Editing an antibody against a MafI family immunity protein

The surface we are looking at is a patch of helix and loop on a MafI family immunity protein from Polyangiaceae. Our binder, an antibody Fv, covers the end of a helix, the glycine-containing loop that follows it, and the nearby start of the target chain. Every structure and binding outcome here comes from a prediction model, and none has been measured.

The target sequence is: MSNEHVATQVRDILAVLGDTLPEIDRQNVARFLKYGEYVIAVDTLCEQMCERSVVPTKIVYQQIMCVIADLGMGVKCYQGIVPTPSAEGS

The starting antibody is: VH: QVQLKQSGAELVRPGASVKLSCKASGYTFTDHNLNWLKKRPGQGLEWIARIALKVGIIYYNENFKDKATLTAEKSSSNVYMQLSSLTSEDSAVYFCARQMRSPGGTFYIALDVWGTGTTVTVSS VL: DIVMTQSQKFMSTSGGDRVSITCKTSQNIGNFLAWFQQKPGQSPKLLIYSASNRATGVSDRFTGSGSGTEFIFTISYAQSEDLADYFCHQLYDTTDTFGAGTKLELK

Residues are numbered sequentially along each chain, without an antibody numbering scheme. Those labelled heavy or light belong to the binder. Each design is made from the baseline, the best so far, and compared with it. Edits carry forward only when they give a new baseline.

Design 1. We change heavy Phe107 to Tyr, and predicted binding stays about the same. In heavy CDR3, the phenylalanine rests against target Met65 and Ala69. Tyrosine keeps the Met65 contact and gives up Ala69, while neighbouring heavy Thr106 gains a backbone hydrogen bond with target Cys66. The gain may offset the loss, and we keep the starting baseline.

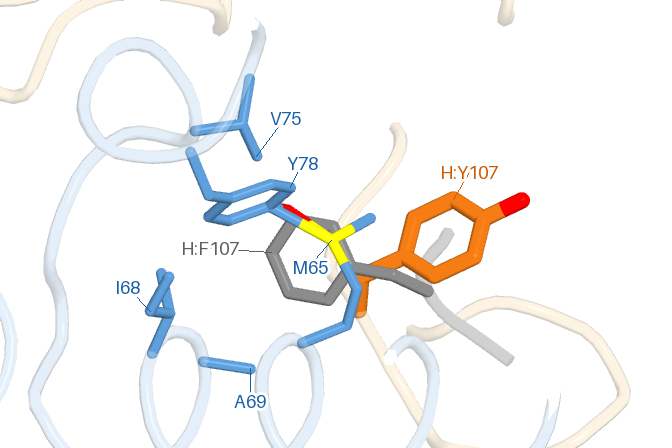
Heavy Phe107 to Tyr, with the old side chain in gray, the new one in orange, and target residues including Met65, Ala69 and Val75 in blue. In every panel, a dashed line is a polar contact in that particular model; only those that persist from model to model count as bonds in the text.

Design 2. With heavy Arg50 to Asn, the antibody is far less likely to bind, by the model. This CDR2 arginine hydrogen-bonds to the backbone of target Gly72, in the loop. With asparagine the model finds no convincing placement for the antibody, so we have no new contacts to read. A plausible inference is that the shorter side chain cannot reach that backbone. Arginine stays.

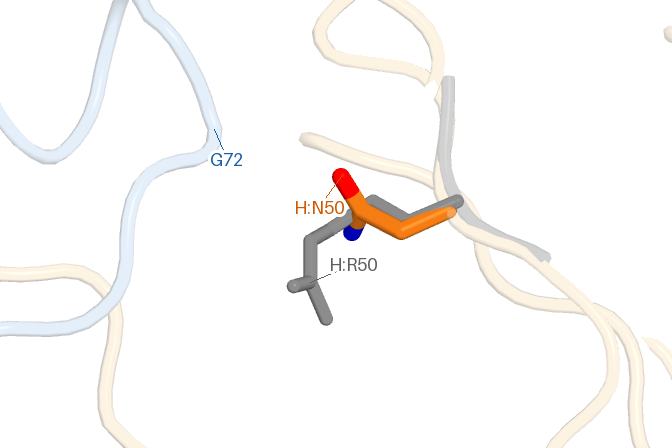
Heavy Arg50 to Asn near target Gly72, with the variant laid onto the earlier design's pose.

Design 3. Heavy Gly105 to Asp comes out ahead in the prediction. The glycine, in CDR3, only grazes target Gln62 and Cys66, and the aspartate makes no consistent contact, so the contacts do not explain the gain. Replacing a flexible glycine might help settle the loop, but that is conjecture. Heavy Asp105 enters the baseline.

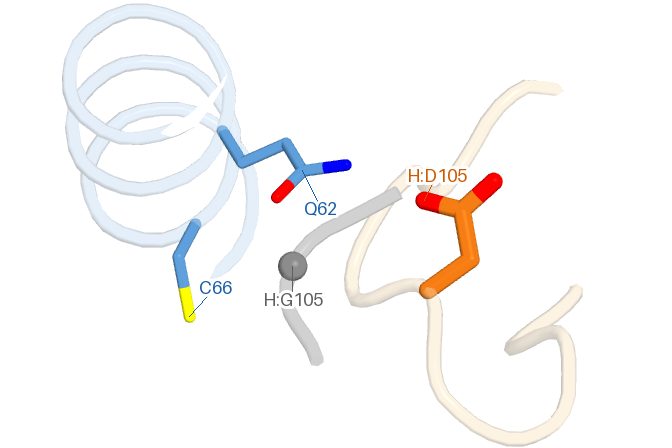
Heavy Gly105 to Asp, shown with target Gln62 and Cys66.

Design 4. Light Gly30 to Asp leaves expected affinity essentially unchanged. This CDR1 glycine just brushes target Gln79, and the aspartate finds no lasting partner. The position seems peripheral enough to tolerate a charge without benefiting from it. The baseline stands.

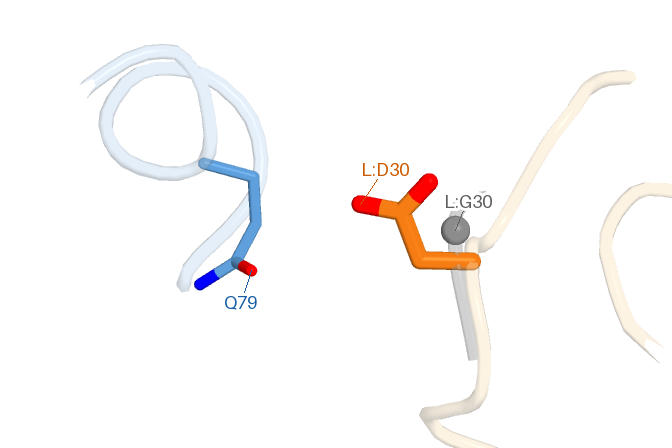
Light Gly30 to Asp, shown with target Gln79.

Design 5. Now we take light Phe32 to Pro, and the prediction comes out about level. Both residues lie against target Val75, so a small nonpolar ring can apparently stand in for the aromatic one. Elsewhere in light CDR1, the backbone of light Ile29 gains a hydrogen bond to target Gln79, while light Gln27 loses its bond to target Lys76. We keep the phenylalanine.

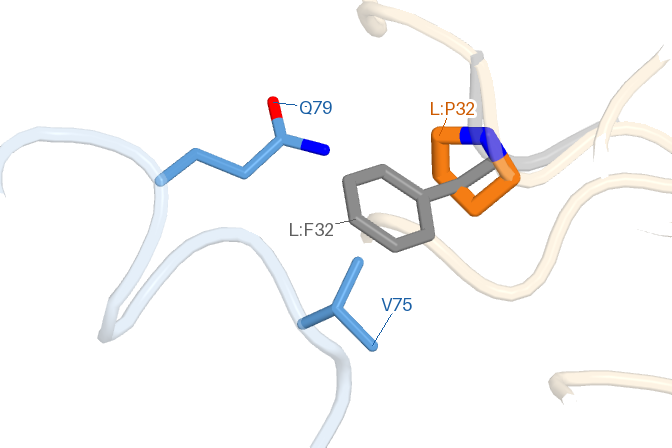
Light Phe32 to Pro, shown with target Val75 and Gln79.

Design 6. We combine heavy Arg50 to His with heavy Lys54 to Asn, and the modelled interface deteriorates sharply. Histidine preserves the hydrogen bond to the target Gly72 backbone. The lysine, however, lies against target Asp70 and forms a salt bridge with it, whereas neutral asparagine only skims Asp70 and Ser2. Heavy Phe107 picks up a contact with target Val75. The missing charge pair is a tempting explanation, but both edits remove a positive charge from CDR2 and we cannot separate them. Neither is kept.

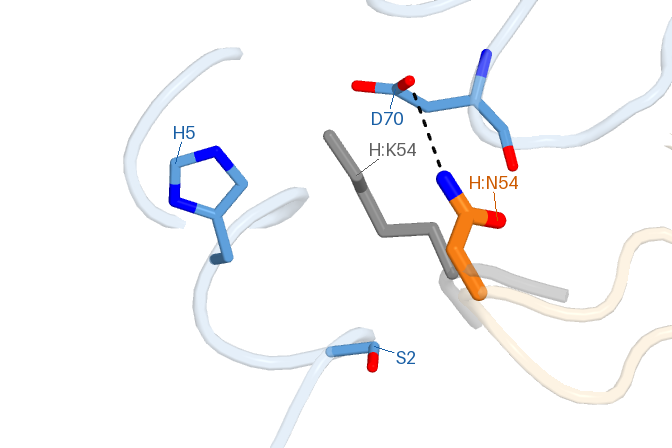
Heavy Lys54 to Asn, shown with target Ser2, His5 and Asp70.

Design 7. After heavy Val55 to Thr, the antibody is about as likely to bind, by the model. This CDR2 valine leans on target Leu71. Threonine, similar in shape but polar, keeps that contact and also meets target Asn3 and Asp70, with hydrogen bonds to Asn3 and to the Asp70 backbone. Heavy Ile57 now touches target Leu71 and heavy Thr106 touches target Gln62, but the salt bridge from heavy Lys54 disappears. The new contacts may simply compensate for it. Valine remains.

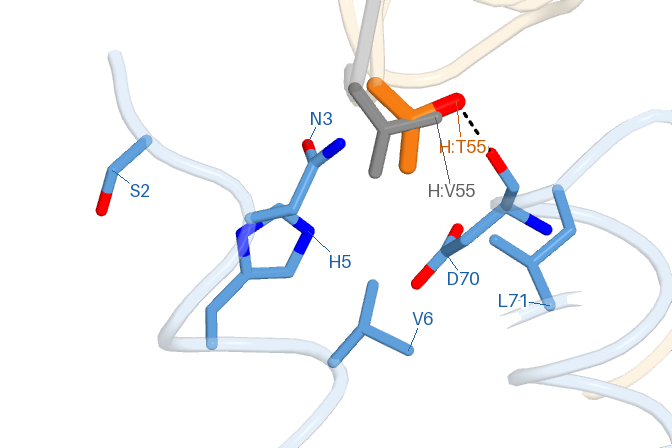
Heavy Val55 to Thr, shown with target residues including Asn3, Asp70 and Leu71.

Design 8. Heavy Tyr59 to Ser, together with light Gly30 to Asn, is expected to reduce affinity. The CDR2 tyrosine covers target Leu71 and Gly72 and hydrogen-bonds to the Leu71 backbone. Serine has a hydroxyl too, but without the ring it scarcely reaches Gly72. The light-chain asparagine stays as marginal to target Gln79 as glycine is, and heavy Phe107 gains a contact with target Val75. Since light position 30 tolerates aspartate, losing the tyrosine is the likelier cause, though it is not tested alone. We discard both edits.

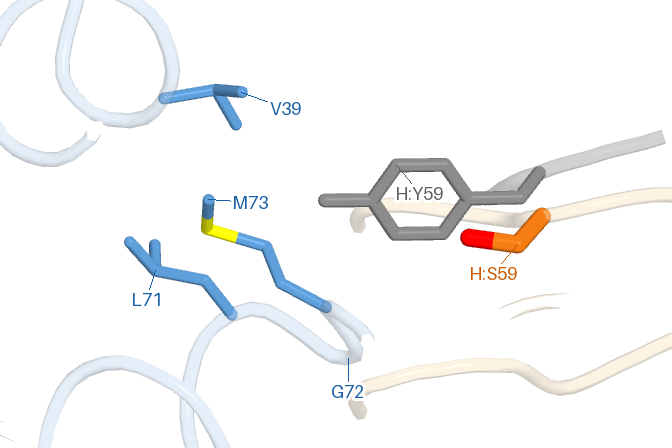
Heavy Tyr59 to Ser, shown with target Val39, Leu71, Gly72 and Met73.

Design 9. When we change heavy Arg101 to Tyr, the modelled interface improves. This CDR3 arginine forms a salt bridge with target Asp70 in the starting design, but has no dependable contact in the current baseline. Tyrosine lays its ring on target Cys66 and Ala69 and hydrogen-bonds to Asp70. That suggests a good chemical match, with a flat surface for the small helix residues and a polar tip for the acid. Heavy Phe107 also gains contacts with target Cys66 and Val75, and heavy Tyr59 with target Met73, although light Tyr92 no longer lies against target Gln79. Heavy Tyr101 joins the baseline.

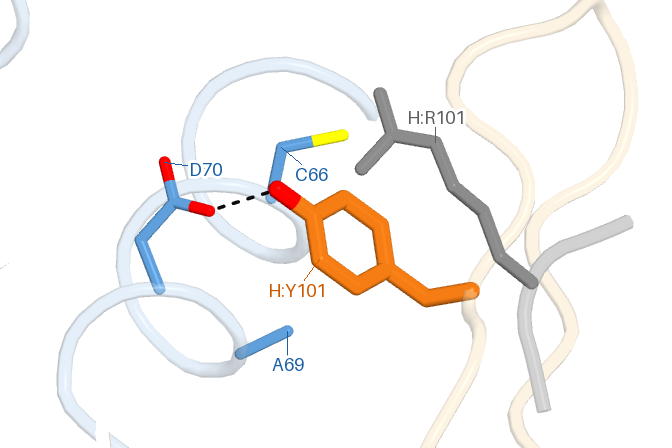
Heavy Arg101 to Tyr, shown with target Cys66, Ala69 and Asp70.

Design 10. The pair heavy Gly104 to Ser and heavy Asp105 to Tyr comes out behind in the prediction. In this baseline the aspartate's backbone hydrogen-bonds to target Gln62, which the glycine hardly meets. After the edits that bond is gone, and the backbones of heavy Ser104 and Ser102 bond to Gln62 instead. Heavy Phe107 gains Gln62 and loses target Val75. The loop seems to settle less favorably, but we cannot say which edit is responsible. The baseline holds.

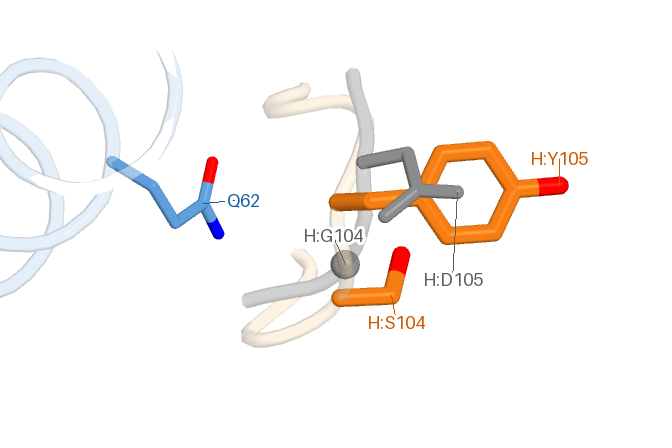
Heavy Gly104 to Ser and heavy Asp105 to Tyr, shown with target Gln62.

Design 11. Light Thr94 to Ser makes the antibody less likely to bind, by the model. In light CDR3, the threonine hydrogen-bonds to the backbone of target Gly74, while serine makes only a glancing contact. Both carry a hydroxyl, so we can infer that threonine's extra methyl group helps hold it in position. We retain threonine.

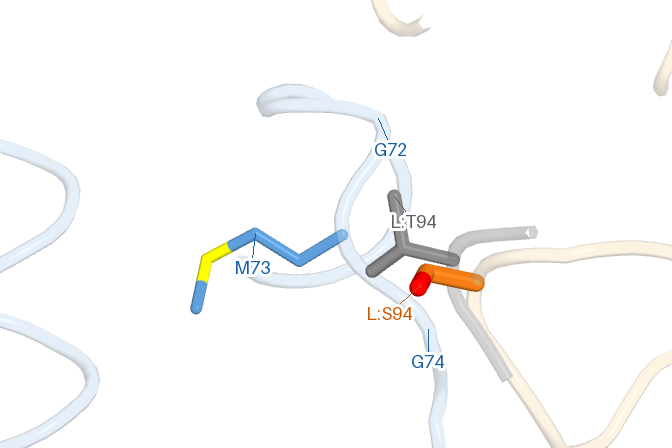
Light Thr94 to Ser, shown with target Gly72, Met73 and Gly74.

Design 12. Heavy Ala52 to Pro with light Asp93 to Ser is expected to reduce affinity greatly. The CDR2 alanine sits against target Leu71, and proline touches both Leu71 and Gly72. The CDR3 aspartate is at the fringe of target Gly74 and Lys76, and serine only at the fringe of Gly74. The backbone of heavy Pro103 gains a bond to target Gln62, but heavy Tyr59 loses target Met73 and heavy Phe107 loses target Val75. Proline may strain its loop, or removing an acid near Lys76 may matter. Both edits are dropped.

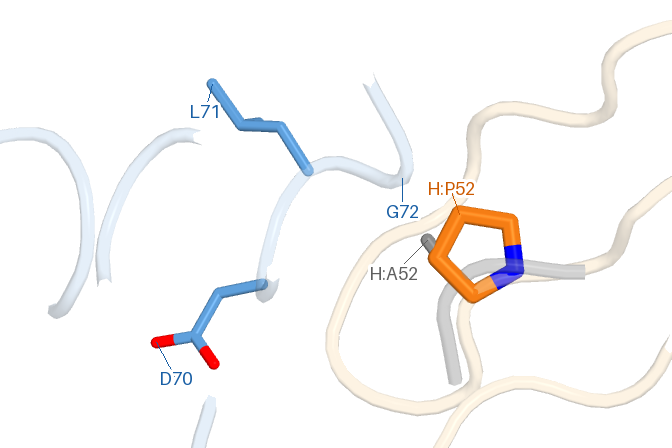
Heavy Ala52 to Pro, shown with target Asp70, Leu71 and Gly72.

Design 13. With heavy Ser102 to Ile, the modelled interface deteriorates. The serine only lightly touches target Gln62 and Cys66, and isoleucine makes no stable contact, so we look to the neighbours. Heavy Tyr101 loses its hydrogen bond to target Asp70, and heavy Tyr59 loses target Met73. Heavy Asp105 exchanges its backbone bond to target Gln62 for a salt bridge with target Lys58. The bulky, branched side chain probably shifts CDR3. We stay with serine.

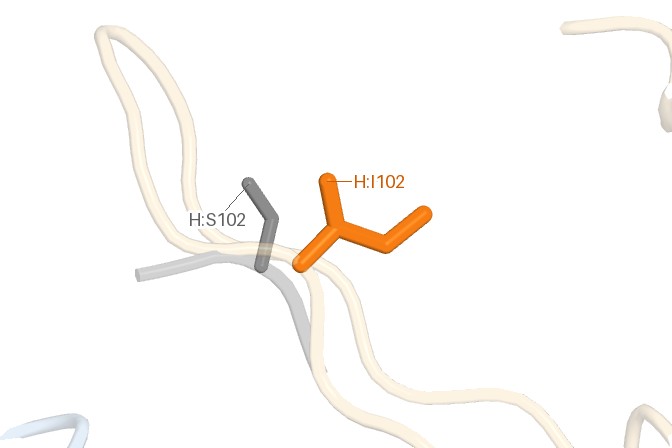
Heavy Ser102 to Ile, with no target residue close enough to be drawn.

Design 14. Heavy Ala52 to His plus heavy Phe107 to Ser falls far behind in the prediction. In the baseline, the alanine meets target Leu71, while the phenylalanine spans target Met65, Cys66, Ala69 and Val75 and bonds through its backbone to Gln62. The edited antibody has no reliable modelled position. Histidine could crowd a tight spot, and serine could leave a hydrophobic patch uncovered. Either might be enough, and we keep neither.

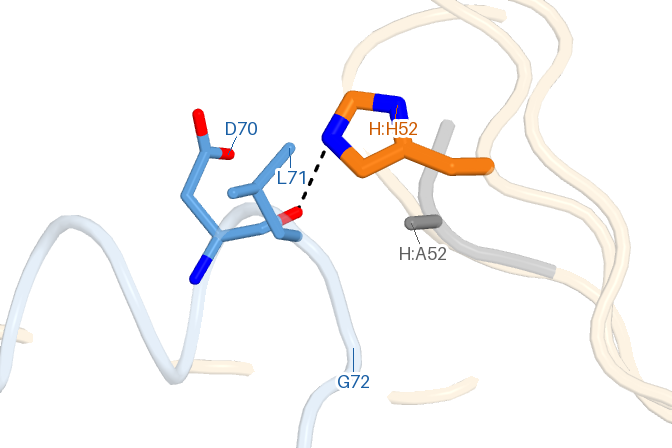
Heavy Ala52 to His, shown with target Asp70, Leu71 and Gly72.

Design 15. Heavy Met100 to Trp with light Leu91 to Gln is expected to enhance affinity. Neither methionine nor tryptophan engages the target steadily, and leucine and glutamine both just graze target Val75. Around them, the backbone bond to target Gln62 passes from heavy Asp105 to heavy Ser102, heavy Phe107 gains a contact with Gln62, and light Phe32 loses target Met65. These edits may act indirectly by supporting the CDR3 loops, but the contacts give no clear explanation and neither edit can take the credit alone. Both enter the baseline.

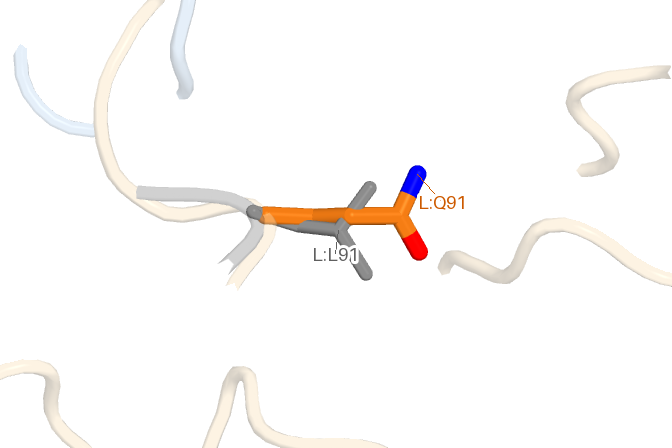
Light Leu91 to Gln, with no target residue close enough to be drawn.

Design 16. Heavy Tyr59 to His with light Tyr92 to Arg leaves the antibody less likely to bind, by the model. Histidine keeps the hydrogen bond to the target Leu71 backbone and the Gly72 contact, but no longer nestles against Leu71. In light CDR3, arginine keeps the backbone pairing with target Val75 and Lys76, yet gives up tyrosine's packing against Val75 and its bond to Gln79. It also puts a positive charge beside Lys76. Heavy Arg50 and Ile57 gain contacts with target Gly72 and Val39 respectively, while heavy Lys54 stops resting on target Ser2 and light Gln27 loses its bond to Lys76. Reduced hydrophobic cover at either edited site could explain the result. The baseline is unchanged.

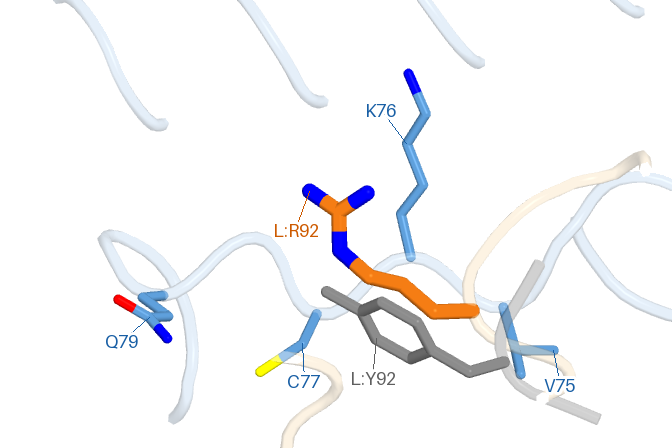
Light Tyr92 to Arg, shown with target Val75, Lys76, Cys77 and Gln79.

The best overall is design 15, which carries heavy Met100 to Trp, heavy Arg101 to Tyr, heavy Gly105 to Asp and light Leu91 to Gln. It comes out far ahead of the start in the prediction, with a confidently modelled interface.

Its sequence is: VH: QVQLKQSGAELVRPGASVKLSCKASGYTFTDHNLNWLKKRPGQGLEWIARIALKVGIIYYNENFKDKATLTAEKSSSNVYMQLSSLTSEDSAVYFCARQWYSPGDTFYIALDVWGTGTTVTVSS VL: DIVMTQSQKFMSTSGGDRVSITCKTSQNIGNFLAWFQQKPGQSPKLLIYSASNRATGVSDRFTGSGSGTEFIFTISYAQSEDLADYFCHQQYDTTDTFGAGTKLELK

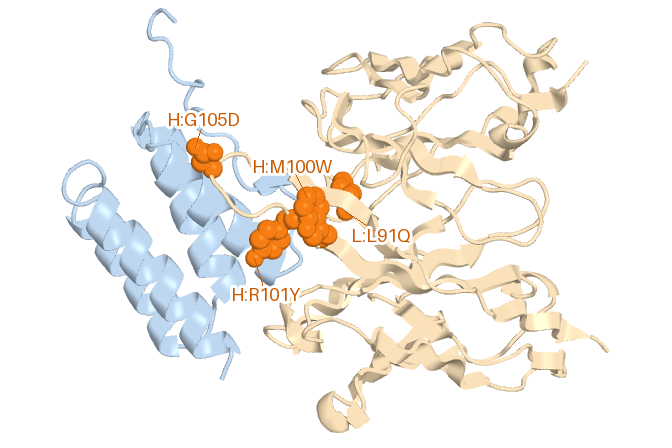
The whole final complex, with the target in pale blue, the binder in pale orange, and side chains that differ from the start as orange spheres.

So what does this target want from a binder? Along its helix, the predictions favor aromatic cover: tyrosine at heavy 101 over target Cys66 and Ala69, bonding to Asp70, and a ring at heavy 107 over Met65. Along its loop, they favor side chains that reach exposed backbone: heavy Arg50 to target Gly72, heavy Tyr59 to Leu71, and light Thr94 to Gly74. Heavy Asn33 also bonds to target backbone, at Ala69, but is never varied.

Evidence from paired edits is less certain, but points to keeping small heavy Ala52 beside target Leu71, positive heavy Lys54 beside Asp70, and light Tyr92 against Val75 and Lys76. Behind the contacts, the predictions favor heavy Asp105 and the combination of heavy Trp100 and light Gln91, while light 30, light 32 and heavy 55 tolerate some change. They argue against shortening the side chains that bond to the target's loop, removing the aromatic cover from its hydrophobic residues, or putting a bulky, branched residue at heavy 102.